Client: The target is the VRR-NUC domain-containing protein from Dhillonvirus.

Target sequence: MTPEGKIQSHLMKLVKAVGGFCRKVAWEGRAGAPDLIIIINGKIVFVEVKRPGGKPKPHQVREHERMARRGADVRVIDNIADCDLLVAELVA

Starting binder sequence: GKEEKDDEYKLVLVLPDGNGDPLRMVLTAKQIAEIGEAEIPGYDHSKENKQKALIIAMIEALEEAMKKSKSPELKEEAKEMKAALEKALKAKQ

Predicted starting complex, target first:
Amino acid sequence: MTPEGKIQSHLMKLVKAVGGFCRKVAWEGRAGAPDLIIIINGKIVFVEVKRPGGKPKPHQVREHERMARRGADVRVIDNIADCDLLVAELVA
Amino acid sequence: GKEEKDDEYKLVLVLPDGNGDPLRMVLTAKQIAEIGEAEIPGYDHSKENKQKALIIAMIEALEEAMKKSKSPELKEEAKEMKAALEKALKAKQ
């Protein structure tokens, strides 16, 4: 399992543990869109998981911003601790 | 053109084995804005109201896509996702 895959698996397990909804999804025709949707406590976020130290490329940032203008909450996560912080934020 | 492609979202549900037709939610920025104006009293373009409009648009797109799907498994996953979106919408009241 890749470092990215370990982080994603941890996040999905946390969301399930708090009774949230989490699924990998695909986006046709869009490069840079995040492939994880999370719904907890009336909040919906889309998450891009990166390996540790990874950052979104400029075209990914641009796509995330386009999504945000349409109402999406887009997050980038590259470590286990930030998974914990995100889920704690969403359940608060 | 590029701007037209950037206005369209095709969020796709597939079975793990990739068999069958995928279930596609097709949304555009225009549809999301129109739904917000029609469904949210006093709609403005705030982040919270845009998110509410997106949730409503996704629910409608799921319902439409479920009518076309021949996969009971994808329909069940879509129903679960729809229920989560409906719960999220109520929490924003």
């Amino acid at each position: 399992m890749t470092p990215e895959g370990k982080i994603q698996s941890h996040l999905m397990k946390l969301v399930k543990a708090v009774g949230g909804f989490c699924r990998k999804v695909a986006w046709e025709g869009r490069a840079g869109a995040p492939d994880l949707i999370i719904i907890i406590n009336g909040k919906i976020v889309f998450v891009e998981v990166k390996r540790p130290g990874g950052k979104p490329k400029p075209h990914q940032v641009r796509e995330h911003e386009r999504m945000a203008r349409r109402g999406a909450d887009v997050r980038v996560i590259d470590n286990i601790a930030d998974c914990d912080l995100l889920v704690a934020e969403l359940v608060a | 053109g590029k701007e037209e492609k950037d206005d369209e979202y095709k969020l796709v549900l597939v079975l793990p084995d990739g068999n069958g037709d995928p279930l596609r939610m097709v949304l555009t920025a225009k549809q999301i804005a129109e739904i917000g104006e029609a469904e949210i009293p006093g709609y403005d373009h705030s982040k919270e109201n845009k998110q509410k409009a997106l949730i409503i648009a996704m629910i409608e797109a799921l319902e439409e896509a479920m009518k076309k799907s021949k996969s009971p498994e994808l329909k069940e996953e879509a129903k679960e996702m729809k229920a989560a979106l409906e719960k999220a919408l109520k929490a924003k009241q």

Consultant: All the structures and binding outcomes I describe come from computer prediction, with no laboratory measurement behind them.

Client: In the first round, how does Lys92 to Ala in the binder change affinity for the target?

Consultant: It probably raises it, and this variant becomes the reference, the best design so far. Lys92, in the binder's third helix, only grazes target Gly42, and alanine makes no steady contact. Elsewhere, binder Tyr9 leaves target Trp27 and engages Glu63 and Arg66, while binder Val12 pairs its backbone with target Glu28. That rearrangement may matter, but the local contacts don't explain it.

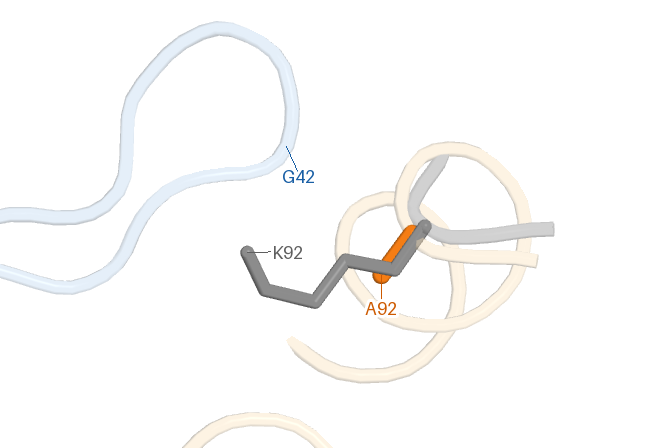
Lys92 to Ala near target Gly42, with the old side chain gray, the new one orange and the target blue. Here and below, any dashes link polar atoms that lie close in one sampled model; some don't hold up in repeat predictions, and the text doesn't count them.

Client: How do Val14 to Ile and Pro16 to Ser together look for binding?

Consultant: Promising: predicted binding improves, and both edits enter the reference. In the binder's first strand, Ile14 keeps valine's backbone pairing with target Ala26 and its packing against Ala26 and Glu28, and also reaches Trp27. Ser16, in the following loop, keeps the backbone hydrogen bond to target Arg23. The extra hydrophobic contact could help, though neither edit is tested alone.

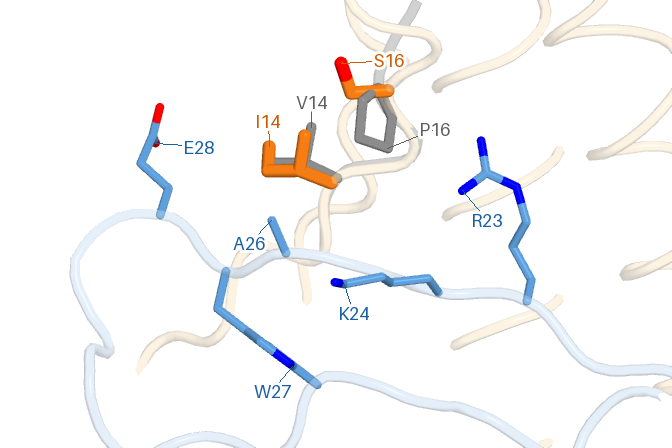
Val14 to Ile and Pro16 to Ser, with target Arg23, Ala26, Trp27 and Glu28.

Client: Is the variant with Leu11, Ala29 and Leu54 all changed to Trp worse at binding than the reference?

Consultant: Yes, it is predicted to be far worse. Binder Trp11 adds target Arg70 to leucine's partners, Trp27 and Met67. Binder Trp29 still meets Arg70, and Trp54 spreads from target Ala72 to Phe46, Gly71 and the Arg70 backbone. However, binder Ile32, Gln51 and Met58 lose packing. The big rings may push their neighbors off the surface, though no single edit can be blamed.

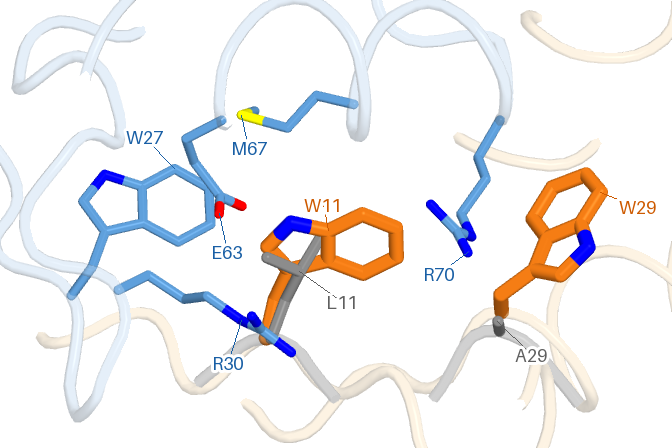
Leu11 to Trp and Ala29 to Trp, with target Trp27, Met67 and Arg70.

Client: With Lys10 to Pro, does the binder become less sticky toward the target?

Consultant: Yes, much less sticky in the model. Lys10, at the start of the first strand, makes a backbone hydrogen bond to target Arg30, which proline hardly reaches. Next door, binder Tyr9 loses target Glu63 and Arg70. Proline has no amide hydrogen and restricts the backbone, so it probably distorts this stretch.

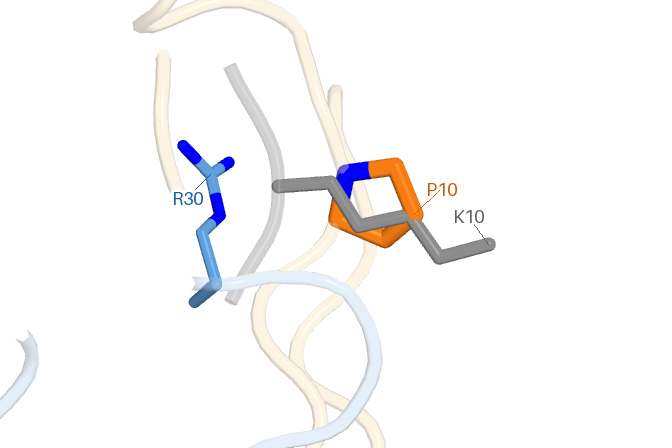
Lys10 to Pro beside target Arg30.

Client: Which direction does binding move with Tyr9 to Asn?

Consultant: Steeply downward, by prediction. From the loop before the first strand, Tyr9 lies against target Arg30, Arg66 and Arg70 and hydrogen-bonds to Glu63. Asparagine holds none of these steadily. An aromatic ring offers a broad face to arginine side chains while its hydroxyl can reach a carboxylate, and asparagine seems too small for either job.

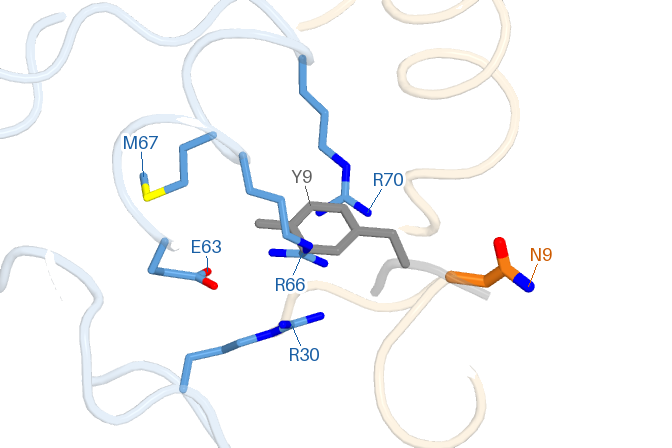
Tyr9 to Asn, with target Arg30, Glu63, Arg66 and Arg70.

Client: Does Leu54 to Glu leave binding intact?

Consultant: No, it is expected to impair binding severely. Leu54, in the second helix, rests on target Ala72. With glutamate, the model finds no dependable placement for the binder, so there are no new contacts to describe. A likely reason is the cost of burying a charge against a nonpolar patch.

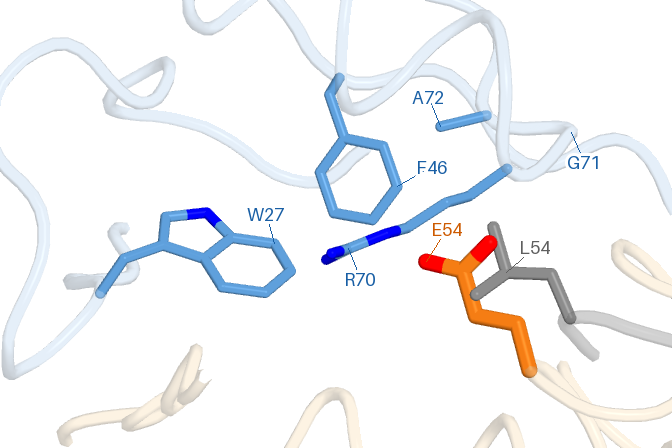
Leu54 to Glu, with target Trp27, Phe46, Arg70 and Ala72.

Client: What does Leu13 to Asn do to affinity?

Consultant: It probably lowers it a great deal. Leu13, in the first strand, packs against target Val25 and Trp27, whereas asparagine has no lasting contact. The strand also slips, with binder Val12 pairing to target Ala26 instead of Glu28. Leucine's hydrophobic side chain may be what holds the strand in register.

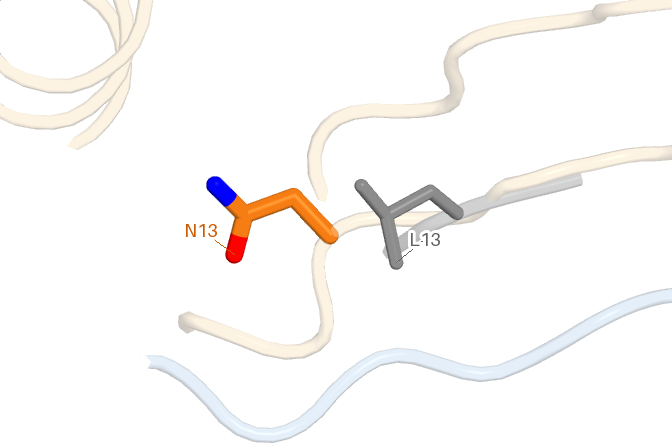
Leu13 to Asn, with the old binder laid onto the new pose and no target residue close enough to draw.

Client: How does Glu77 to Trp look for binding?

Consultant: Poor; modelled binding deteriorates. Glu77, in the third helix, forms a salt bridge with target Arg23. Tryptophan still touches Arg23 and adds Phe21, but cannot pair charges. Binder Ser16 also loses its hydrogen bond to Arg23, and binder Glu80 comes off Phe21. The added packing apparently fails to repay those losses.

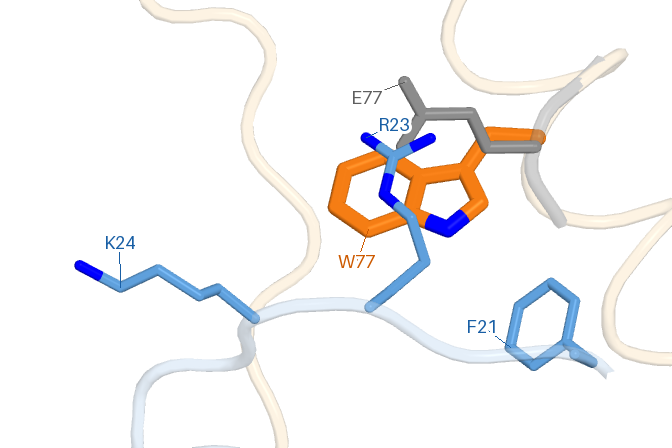
Glu77 to Trp, with target Phe21, Arg23 and Lys24.

Client: Is the variant with Val12 to Ala and Ala88 to Pro a weaker binder than the reference?

Consultant: Yes, it is predicted to be weaker. Binder Ala12 keeps the backbone pairing and packing with target Glu28, and Pro88 still sits on target Gly42, so these contacts don't explain the drop. Alanine favors strands less than valine does, and proline may disturb the third helix, where binder Ala84 loses target Phe21. Either edit could be responsible.

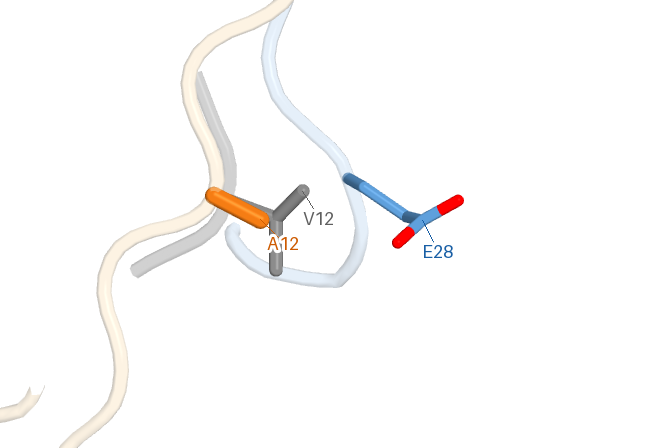
Val12 to Ala beside target Glu28.

Client: With Lys10 to Leu, Glu80 to Arg and Met81 to Gln, does the binder lose stickiness?

Consultant: Yes, it is computed to be far less sticky, with no reliable bound arrangement. In the reference, Lys10 bonds through its backbone to target Arg30, while Glu80 and Met81 in the third helix cover target Phe21. Glutamine makes that cover more polar, and arginine brings positive charge near target Arg23. Both are plausible costs, but the three edits can't be separated.

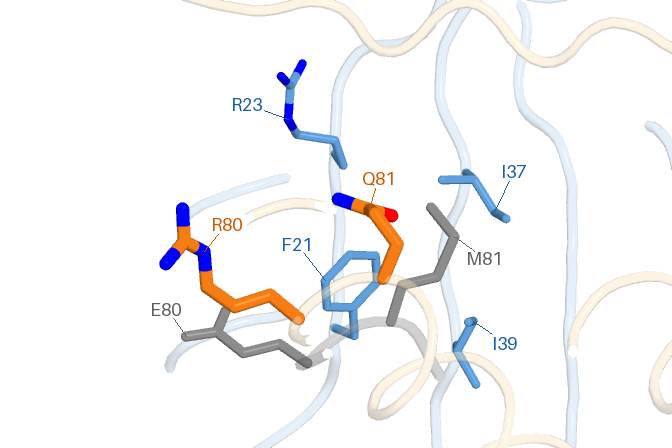
Met81 to Gln and Glu80 to Arg, laid onto the earlier design's pose, with target Phe21, Arg23, Ile37 and Ile39.

Client: Which way does binding move with Glu80 to Tyr and Ala88 to Leu?

Consultant: Sharply downward in the prediction, and again the complex has no trustworthy structure. Binder Glu80 normally touches target Phe21, and Ala88 lies against target Gly42. A helix that close to a glycine may have no room for leucine, although the tyrosine could equally be at fault.

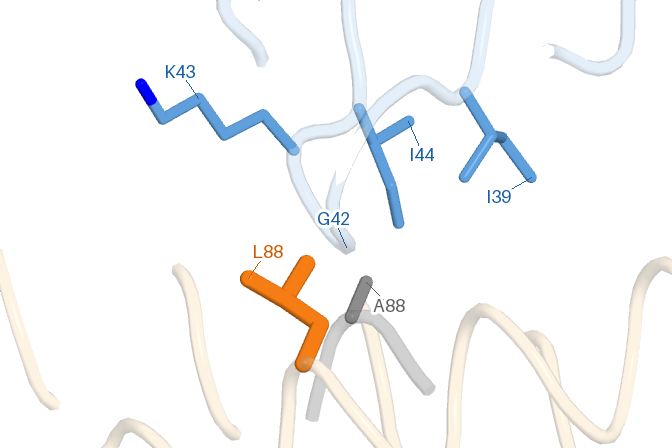
Ala88 to Leu, with target Ile39, Gly42, Lys43 and Ile44.

Client: Does binding survive Leu13 to Trp?

Consultant: It is predicted to suffer badly. Tryptophan keeps target Val25 but trades Trp27 for Ile37. Along the same strand, binder Leu11 loses target Met67, and binder Ile14 stops packing on target Trp27 and Glu28. The ring is hydrophobic, but its bulk seems to unseat the strand.

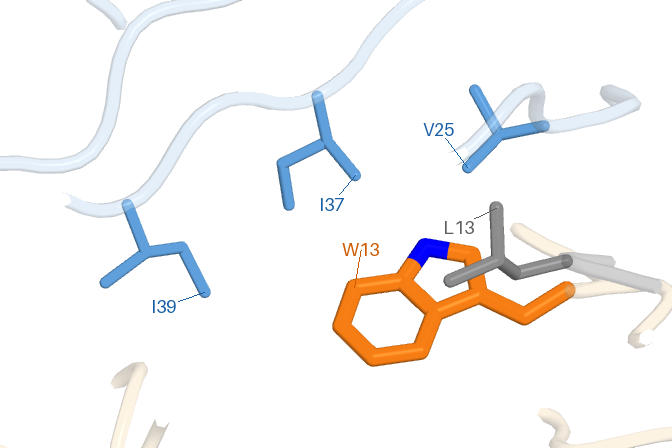
Leu13 to Trp, with the old binder laid onto the new pose, and target Val25, Ile37 and Ile39.

Client: How does Leu13 to Phe change affinity?

Consultant: It probably cuts it sharply. Phenylalanine touches target Val25, Ile37 and Phe46 but gives up Trp27, and binder Tyr9 and Lys10 lose their hydrogen bonds to the target. Taken with asparagine and tryptophan, this suggests that the site needs leucine's shape as well as its hydrophobicity.

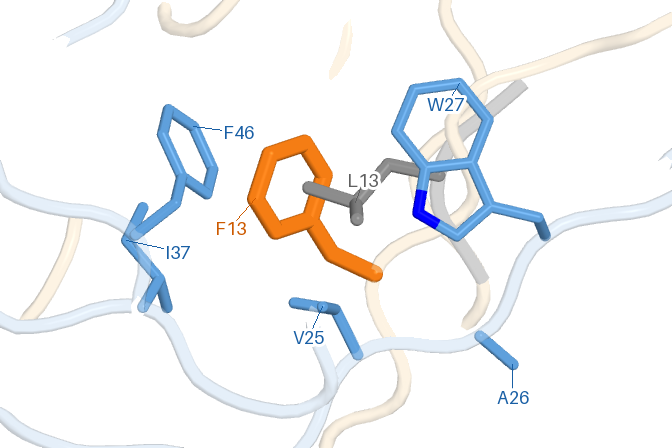
Leu13 to Phe, with target Val25, Trp27, Ile37 and Phe46.

Client: What is the outlook for binding with Ala29 to Ile?

Consultant: Very poor; computed binding falls a long way. Both side chains, in the first helix, touch target Arg70. With isoleucine, though, binder Lys10, Leu11 and Ile14 lose their holds on target Arg30, Met67 and Trp27, respectively. Extra bulk here may shift the binder, which would also fit the earlier variant containing Trp29.

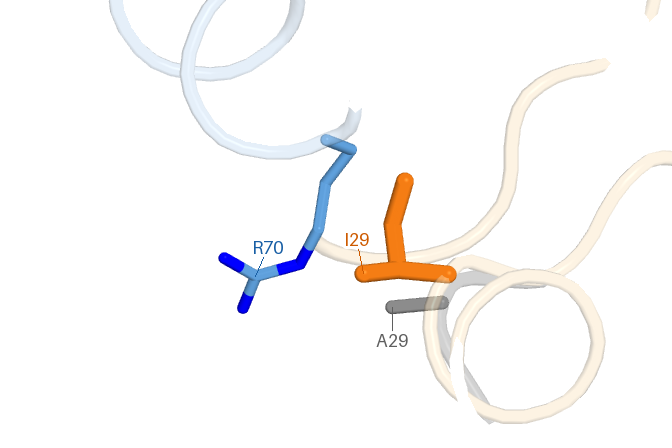
Ala29 to Ile beside target Arg70.

Client: Is the variant with Leu11 to Ala, Ile40 to Val and Ala91 to Ile worse at binding than the reference?

Consultant: No, it is predicted to be better, and it becomes the reference with all three edits. Binder Ala11 keeps target Trp27 and exchanges Met67 for Arg30. Ile91, late in the third helix, packs against target Asn41 and Gly42, which alanine only brushes. Binder loop position 40 has no steady contact either way, and binder Asp6 gains a backbone hydrogen bond to target Arg70. A closer fit at 11 or more reach at 91 could account for the gain, but neither is isolated.

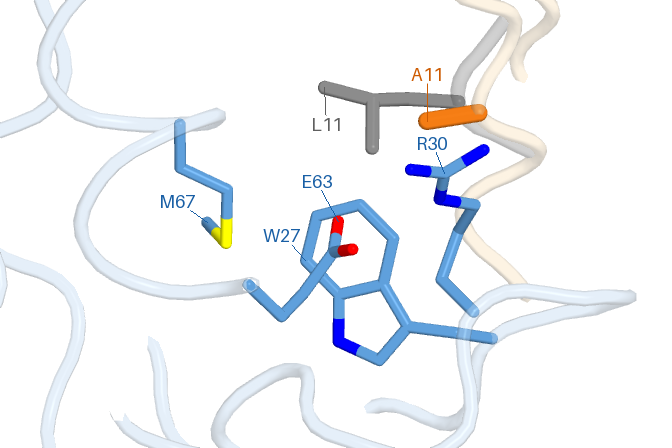
Leu11 to Ala, with target Trp27, Arg30, Glu63 and Met67.

Client: With Tyr9 to Asn, Lys10 to Pro and Ile55 to Met, does the binder become less sticky?

Consultant: Yes, far less, according to the model. Asn9 replaces tyrosine's packing and its bond to target Glu63 with just a backbone hydrogen bond to Arg30, and Pro10 loses its own bond to Arg30. Met55, in the second helix, rests on target Ile44 as isoleucine does. The first two edits are each harmful alone in earlier rounds, so they are the likely cause, while methionine's effect is unknown.

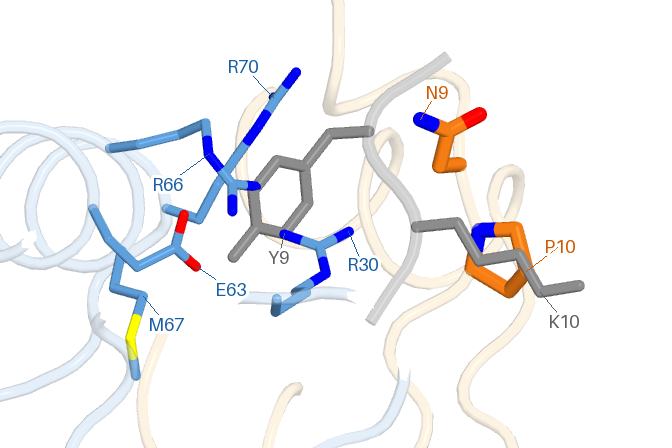
Tyr9 to Asn and Lys10 to Pro, with target Arg30, Glu63, Arg66 and Arg70.

Client: Where does binding go with Lys10 to Pro alone on this reference?

Consultant: Far downward, as predicted before. The backbone hydrogen bond to target Arg30 disappears again, binder Tyr9 loses its bond to target Glu63, and binder Asp6 loses its hydrogen bond and salt bridge to target Arg70. Proline appears to disrupt the adjoining loop on this background too.

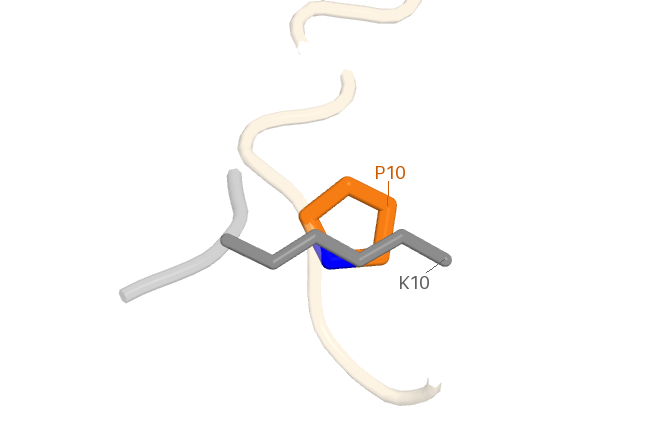
Lys10 to Pro, with no target residue close enough to draw.

Client: Which design is best overall?

Consultant: The current reference, which carries Val14 to Ile, Pro16 to Ser, Leu11 to Ala, Ile40 to Val, Ala91 to Ile and Lys92 to Ala. It is predicted to bind far better than the start, with a confidently modelled interface.

Final sequence: GKEEKDDEYKAVLILSDGNGDPLRMVLTAKQIAEIGEAEVPGYDHSKENKQKALIIAMIEALEEAMKKSKSPELKEEAKEMKAALEKALKIAQ

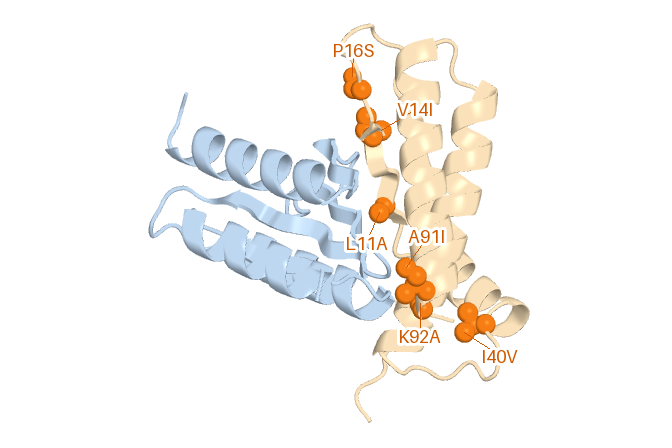
The whole final complex, with the target pale blue, the binder pale orange and side chains that differ from the start as orange spheres.

Client: So what does this target want from a binder?

Consultant: The predictions favor a strand that pairs with target Ala26 and Glu28 through binder Ile14 and Val12, with leucine at 13 fitted against target Val25 and Trp27. Ahead of it, they favor tyrosine at binder position 9, among the target's arginines and bonded to Glu63, and a backbone at 10 that can bond to target Arg30.

On the binder's helices, they favor small alanine at 29, hydrophobic leucine at 54 and acidic glutamate at 77, facing target Arg70, Ala72 and Arg23, respectively. The best design also covers target Phe21, Ile39, Ile44 and Phe46 with mostly nonpolar side chains. Alanine at binder positions 11 and 88 and isoleucine at 91 look suitable, though that evidence comes only from combined edits.

The predictions argue against proline at binder position 10, asparagine at 9 or 13, aromatic rings at 13, a negative charge at 54, and added bulk at 29 or 77. A larger side chain that touches more of this target often costs its neighbors their contacts.